Q: What is the target, and where does the binder sit?

A: The target is a DUF1064 domain-containing protein. An 85-residue minibinder lies against one of its helices and the following loop.

Q: Here are the starting sequences.

Target: MTVNFRSKVKYGNRKITRDGMTFDSIKEYRRWCELSLLERAGEITGLERQVKYVIVPAQYAPDTVTARGKIKRGKLLERECSYVADFRYQMDGETVVEDVKGCKKGAGYELFKIKRKLMLYRYGIRVKEV

Binder: MASREEYRERVRRYLPAASEEEVDFLVRLFSGELGPSRAREAFRLGVEYFRRLSPEDPRYEGAYQVLREMADELAEARRRRRRAQ

Structure prediction before any mutation:
Amino acid sequence: MTVNFRSKVKYGNRKITRDGMTFDSIKEYRRWCELSLLERAGEITGLERQVKYVIVPAQYAPDTVTARGKIKRGKLLERECSYVADFRYQMDGETVVEDVKGCKKGAGYELFKIKRKLMLYRYGIRVKEV
Amino acid sequence: MASREEYRERVRRYLPAASEEEVDFLVRLFSGELGPSRAREAFRLGVEYFRRLSPEDPRYEGAYQVLREMADELAEARRRRRRAQ
């Protein structure tokens, strides 16, 4: 089987599709290959991709009670704030959560830094930048 | 034990640009000569090597295949130790 990186994805930030999975970059795909090898060997366990952590759940206005006693759900005030890590796995009895970063600049990275802090505060998890 | 030449040919097929030193090492690994501790070390070093390869490198696919086989051997060895306890 021939892998053709150039027909679908350019080097860098372009998405890559392999074996029914879509990766945000070639760097993410390469890390997945590395981690998959480690899991195959038994060096890590429980490898998962695109792991969601809810930081702040959706916020709703209070419920109300109608004159007939029915409960009316409060309207949505703020959507959920969540973080999606690239990888999570177990190594040496510890949970490792990884985020693959190709560029440490811009609004996207600034948002990540905020979420990295929130992950440590809320879950005690230090997100590893690879 | 009579599989050294078979392993050498397999390594050459997977990694046609490998040095003689690399080939000799992998043959010893596949033949079981290195023991479990050395095999784990070799695997970890191999993963580091693979991490640094460009996907455009002609050795990329071969290195990946070799490492998958090393991983399978390590996983098998781990299962055998557990059954022996």

What are the comparisons based on?

A: Every structure and binding outcome here is a computed prediction, not a measurement.

Q: What happens with Tyr64Ile and Arg68Asp in the binder's fourth helix?

A: Both original residues rest on target Leu37, and Arg68 also meets target Arg40. The pair is predicted to impair binding severely. No reliable pose emerges, though shorter side chains may leave Leu37 poorly covered.

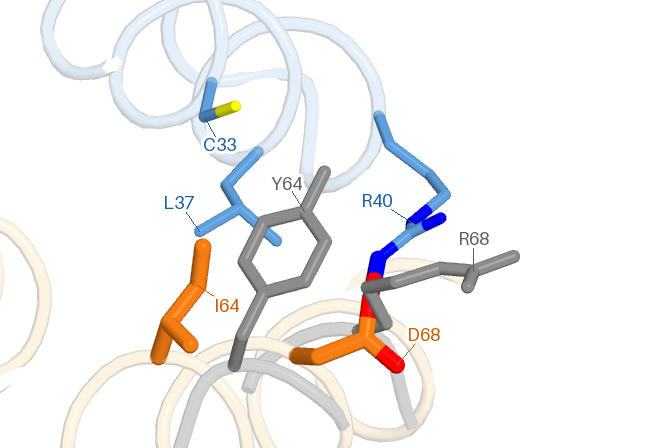
Tyr64Ile and Arg68Asp near target Leu37 and Arg40, with old side chains gray, new ones orange and target residues blue. Here and below, any dashes link polar atoms that lie close in one sampled model; only those that persist from model to model count as bonds in the text.

Q: And Arg51Lys with Leu53Asn?

A: Arg51, in the third helix, makes a backbone hydrogen bond to target Arg30, which loop residue Leu53 grazes. This design scores below the start. Its placement is too uncertain for contacts to explain why.

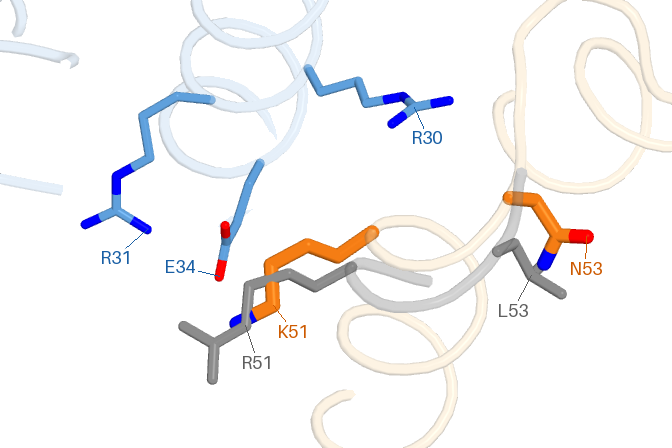
Arg51Lys and Leu53Asn near target Arg30, Arg31 and Glu34.

Q: What about Phe30Leu and Arg44Phe?

A: Neither original residue, in the second and third helices respectively, touches the target steadily. The pair is predicted to improve binding, making this the incumbent, the design that further mutations build on. Leu30 stays off the interface, while Phe44 settles against target Leu38 and Glu43. That added nonpolar cover is the likelier cause, although neither mutation is isolated.

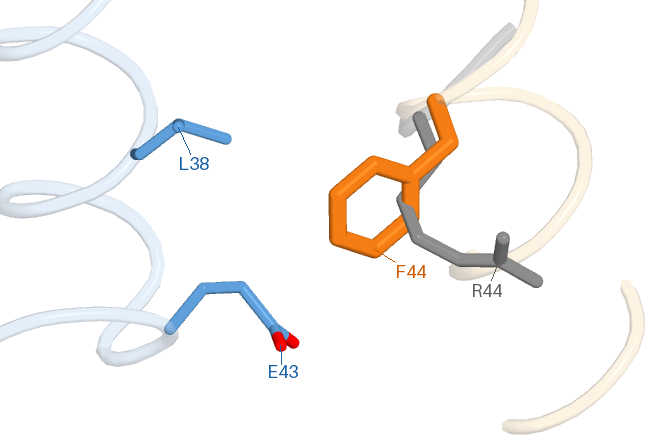
Arg44Phe beside target Leu38 and Glu43.

Q: How do Ala17Gly and Leu74Met fare?

A: Loop residue Ala17 has no lasting contact, and Leu74 in the fourth helix touches target Ala41. The mutations are predicted to be harmless but are not kept. Methionine preserves that contact, so either nonpolar side chain seems adequate.

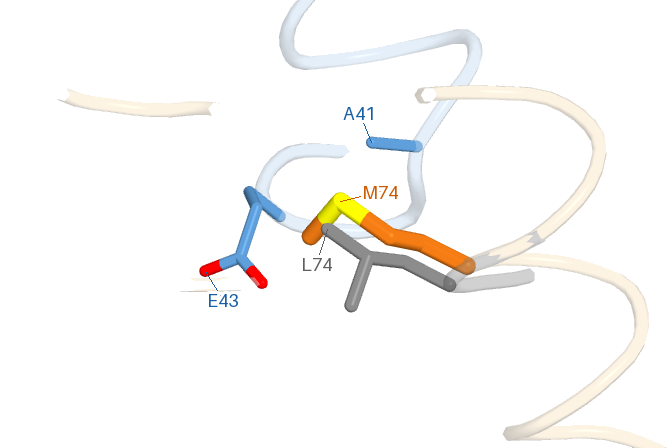
Leu74Met beside target Ala41 and Glu43.

Q: What follows from Arg40His and Ala71Leu?

A: Binder Arg40 forms a salt bridge with target Glu43, and Ala71 nestles against target Arg40 and Ala41. The result is a far poorer predicted binder, with no dependable pose. Leucine may be too bulky there, and the shorter, mostly neutral histidine is unlikely to keep the bridge.

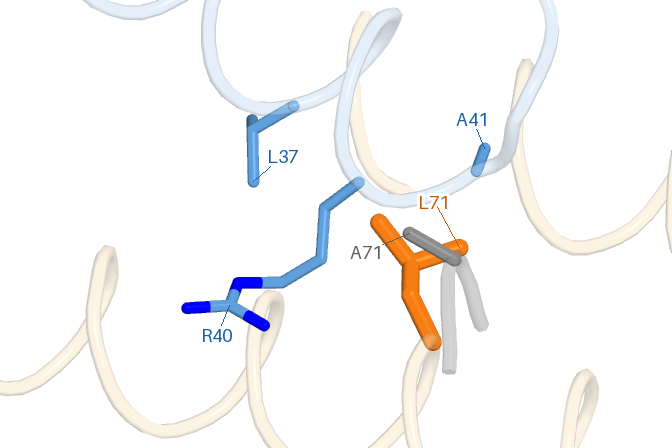
Ala71Leu near target Leu37, Arg40 and Ala41.

Q: And Pro55Lys with Arg68Trp?

A: Loop residue Pro55 lies on target Ile26 and Arg30, and Arg68 on target Leu37 and Arg40. This design scores far below the incumbent. It cannot be placed confidently, so a loosened loop or a crowded tryptophan remains conjecture.

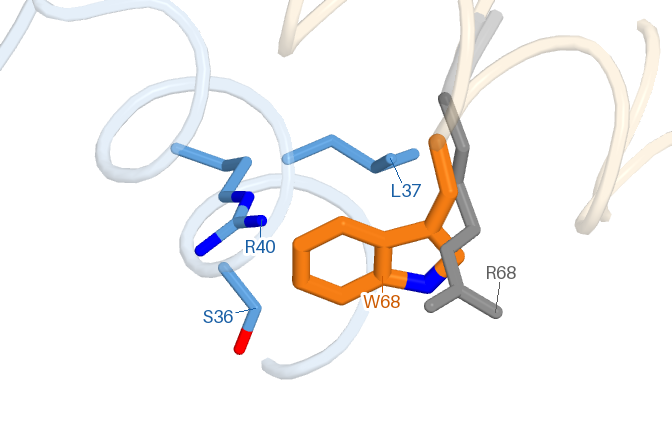
Arg68Trp near target Ser36, Leu37 and Arg40.

Q: What do Arg51Thr and Ala71Val do?

A: In the incumbent, Arg51 bonds to target Arg30 and forms a salt bridge with Glu34, while Ala71 faces target Arg40 and Ala41. Together the mutations are predicted to be very harmful. The pose is unresolved, but both designs that enlarge Ala71 fare badly, hinting at limited room.

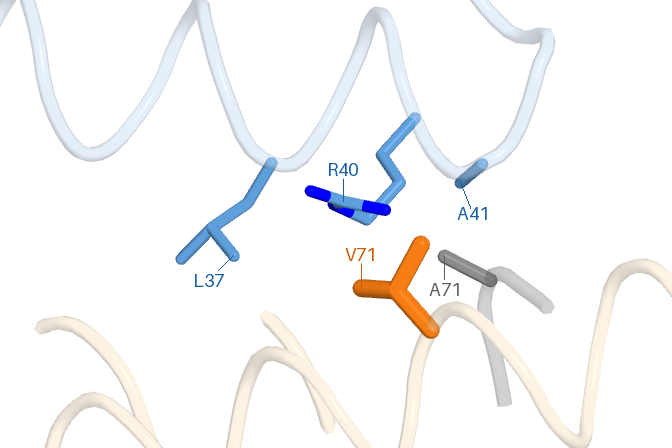
Ala71Val near target Leu37, Arg40 and Ala41.

Q: What about Arg40Trp, Glu61Pro and Asp72Gly?

A: Binder Arg40 and Asp72 form salt bridges with target Glu43 and Arg40 respectively, and Glu61 brushes target Met1. This is a better predicted binder and becomes the incumbent. Both bridges vanish and Pro61 makes no steady contact, but binder Tyr60 now lies against target Tyr29 and Cys33. The fourth helix may settle differently, though no single mutation can take the credit.

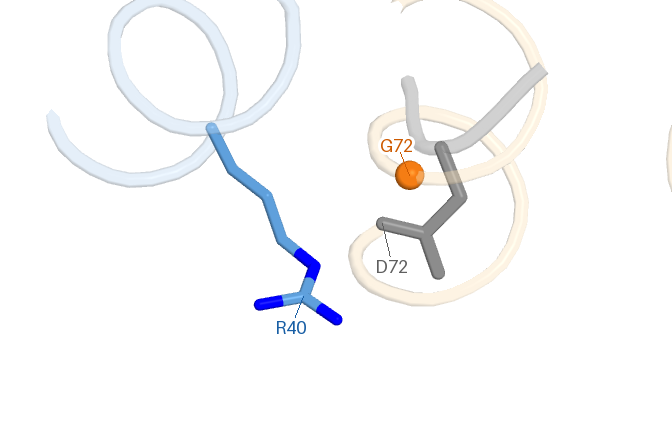
Asp72Gly beside target Arg40.

Q: How about Glu56Met and Gly72Gln?

A: Loop residue Glu56 rests on target Ile26, and Gly72 skims target Arg40. The design scores level with the incumbent, which stays. Both replacements keep similar contacts, and elsewhere one backbone hydrogen bond is traded for another.

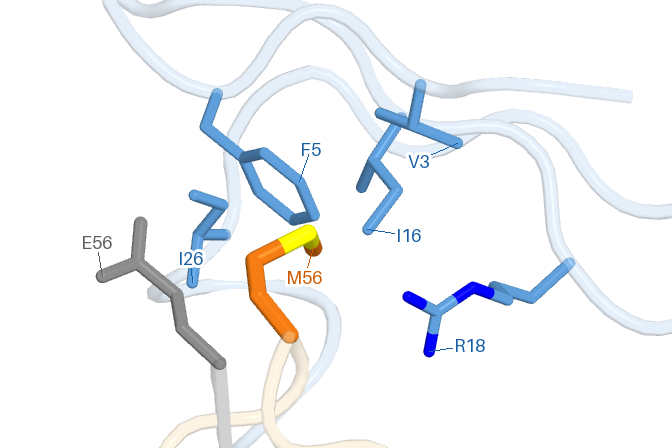
Glu56Met near target Phe5, Arg18 and Ile26.

Q: And Val66Ile with Ala75Arg?

A: In the fourth helix, Val66 has no steady partner, while Ala75 touches target Ala41. The pair is predicted to impair binding greatly. Arg75 reaches target Arg40 and Ala41, and binder Tyr60 loses target Cys33. The long, positive side chain may push the helix out of position.

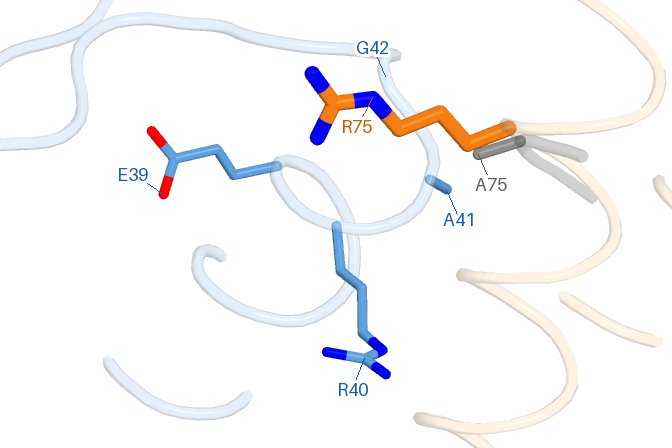
Ala75Arg near target Arg40, Ala41 and Gly42.

Q: What comes of Phe44Asp, Tyr60Phe and Gly72Ser?

A: Phe44 covers target Leu38 and Glu43, Tyr60 covers target Tyr29 and Cys33, and Gly72 hardly reaches target Arg40. The combination is predicted to be harmful. Phe60 keeps its partners and Ser72 hydrogen-bonds to target Arg40, but Asp44 loses contact. A short acid probably suits that leucine and glutamate surface poorly.

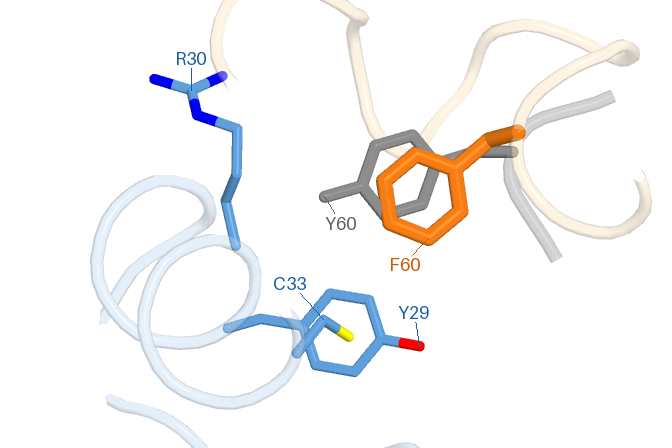
Tyr60Phe beside target Tyr29, Arg30 and Cys33.

Q: What about Trp40Tyr and Ala75Tyr?

A: Trp40 grazes target Glu43, and Ala75 sits on target Ala41. This is a much poorer predicted binder. Tyr40 remains marginal, Tyr75 spreads over target Ala41 and Gly42, and binder Tyr60 again loses target Cys33. The repetition suggests that bulk at position 75 disturbs distant packing.

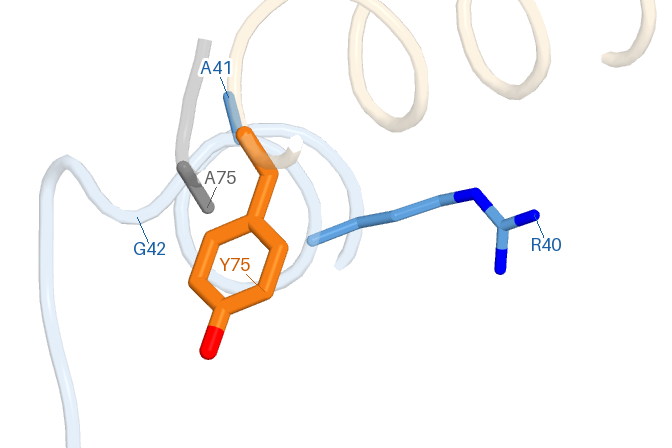
Ala75Tyr near target Arg40, Ala41 and Gly42.

Q: And Trp40Arg with Val47Tyr?

A: Trp40 only brushes target Glu43, and Val47, also in the third helix, has no stable contact in the incumbent. These mutations are predicted to be helpful, and both carry forward. Binder Arg40 regains its salt bridge, while Tyr47 lies across target Glu34, Leu37 and Leu38 and hydrogen-bonds to the Glu34 backbone. Charge pairing and longer reach may both contribute.

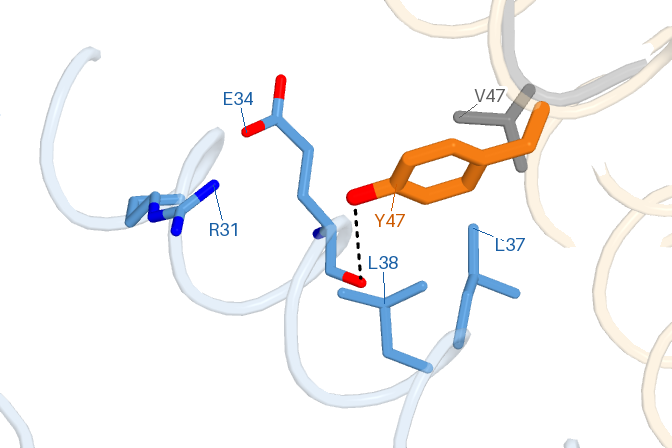
Val47Tyr beside target Glu34, Leu37 and Leu38.

Q: How do Arg51Tyr, Arg52Asp and Tyr64Met compare?

A: Arg51 engages target Arg30 and Glu34, and Arg52 skims Arg30. Tyr64 contacts target Cys33 and Leu37 and hydrogen-bonds to Ser36. The design scores below the incumbent. Tyr51 keeps the backbone bond without the salt bridge, Asp52 stays peripheral, and Met64 makes only glancing contact. Binder Phe50 also leaves target Cys33 and Leu37, so thinner cover there is a plausible cause.

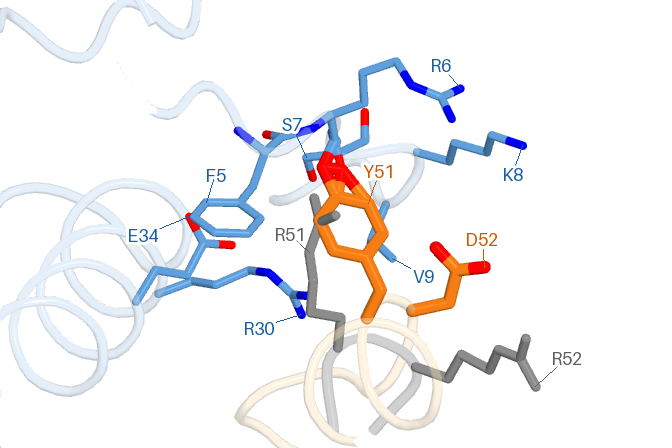
Arg51Tyr and Arg52Asp near target Arg30 and Glu34, with the old binder overlaid on the new pose.

Q: What happens with Tyr47Leu and Arg68Glu?

A: Tyr47 spans target Glu34, Leu37 and Leu38, while Arg68 touches target Leu37 and the like-charged Arg40. Predicted binding is about unchanged, and the incumbent stands. Leu47 retains only Leu38, but Glu68 forms a salt bridge with target Arg40, perhaps offsetting the lost packing.

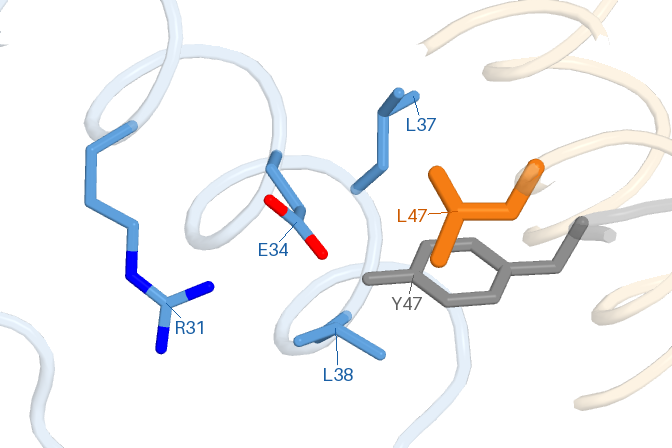
Tyr47Leu beside target Glu34, Leu37 and Leu38.

Q: And Tyr60Phe with Tyr64Phe?

A: Tyr60 meets target Tyr29 and Cys33, and Tyr64 meets target Cys33, Ser36 and Leu37. Removing both hydroxyls is predicted to be harmless, though it is not adopted. Both rings keep their packing, and Phe64 gains target Trp32 while losing the Ser36 bond. The rings seem to matter more than the hydroxyls.

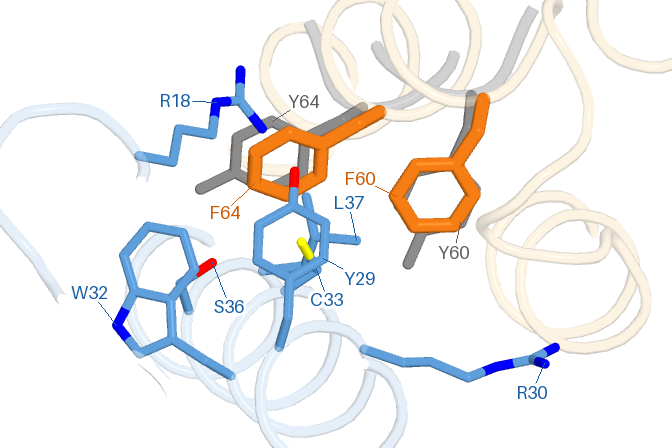
Tyr60Phe and Tyr64Phe near target Tyr29, Trp32, Cys33 and Leu37.

Q: What about Tyr47Leu with Arg51Asn?

A: Both original residues engage target Glu34, Tyr47 through packing and a hydrogen bond, Arg51 through packing and a salt bridge. The design scores about the same as the incumbent and does not replace it. Leu47 rests on Glu34, and Asn51 hydrogen-bonds to it while keeping the backbone bond to target Arg30. A neutral polar partner apparently suffices.

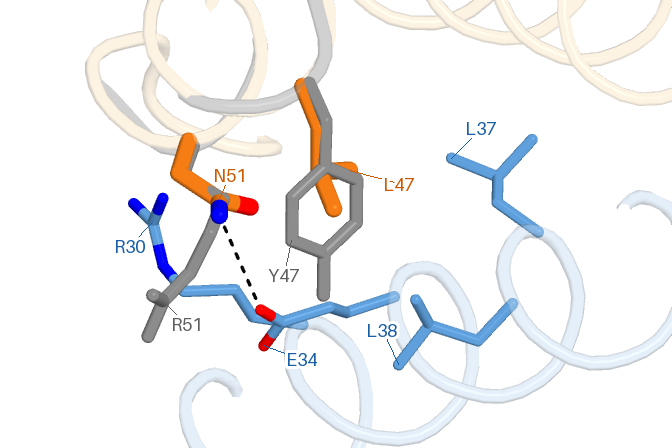
Tyr47Leu and Arg51Asn near target Arg30 and Glu34, with the old binder overlaid on the new pose.

Q: Which design ranks highest overall?

A: The one carrying Phe30Leu, Arg44Phe, Val47Tyr, Glu61Pro and Asp72Gly. It is a far better predicted binder than the start, with a confidently modeled interface.

Its sequence: MASREEYRERVRRYLPAASEEEVDFLVRLLSGELGPSRAREAFFLGYEYFRRLSPEDPRYPGAYQVLREMAGELAEARRRRRRAQ

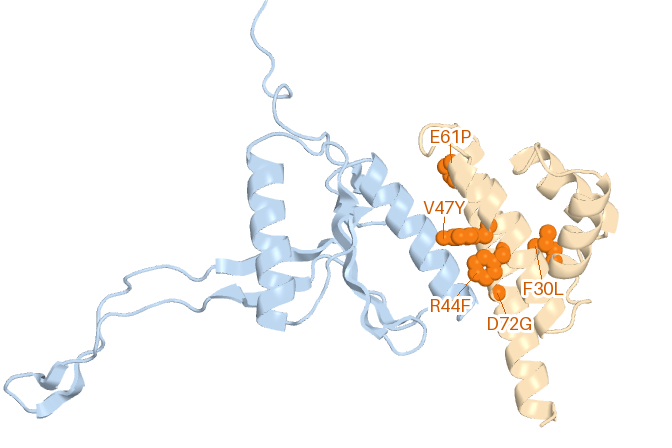
The whole complex, with the target pale blue, the binder pale orange and side chains that differ from the start as orange spheres.

Q: What does this target want from a binder?

A: The predictions favor broad nonpolar cover of target Tyr29, Cys33, Leu37 and Leu38, supplied by binder Phe43, Phe44, Phe50, Leu67 and aromatic rings at 60 and 64. Tyrosine fits position 47, with leucine tolerated in the combinations seen.

Around that core, they favor binder Arg40 and Arg78 facing target Glu43, arginine or asparagine at 51 facing target Glu34, and arginine or glutamate at 68 beside target Arg40. Small alanines at 71 and 75 suit the approach to target Ala41.

They disfavor bulk at those alanines, aspartate at 44 and loss of the ring at 64, although each warning rests on designs with several mutations.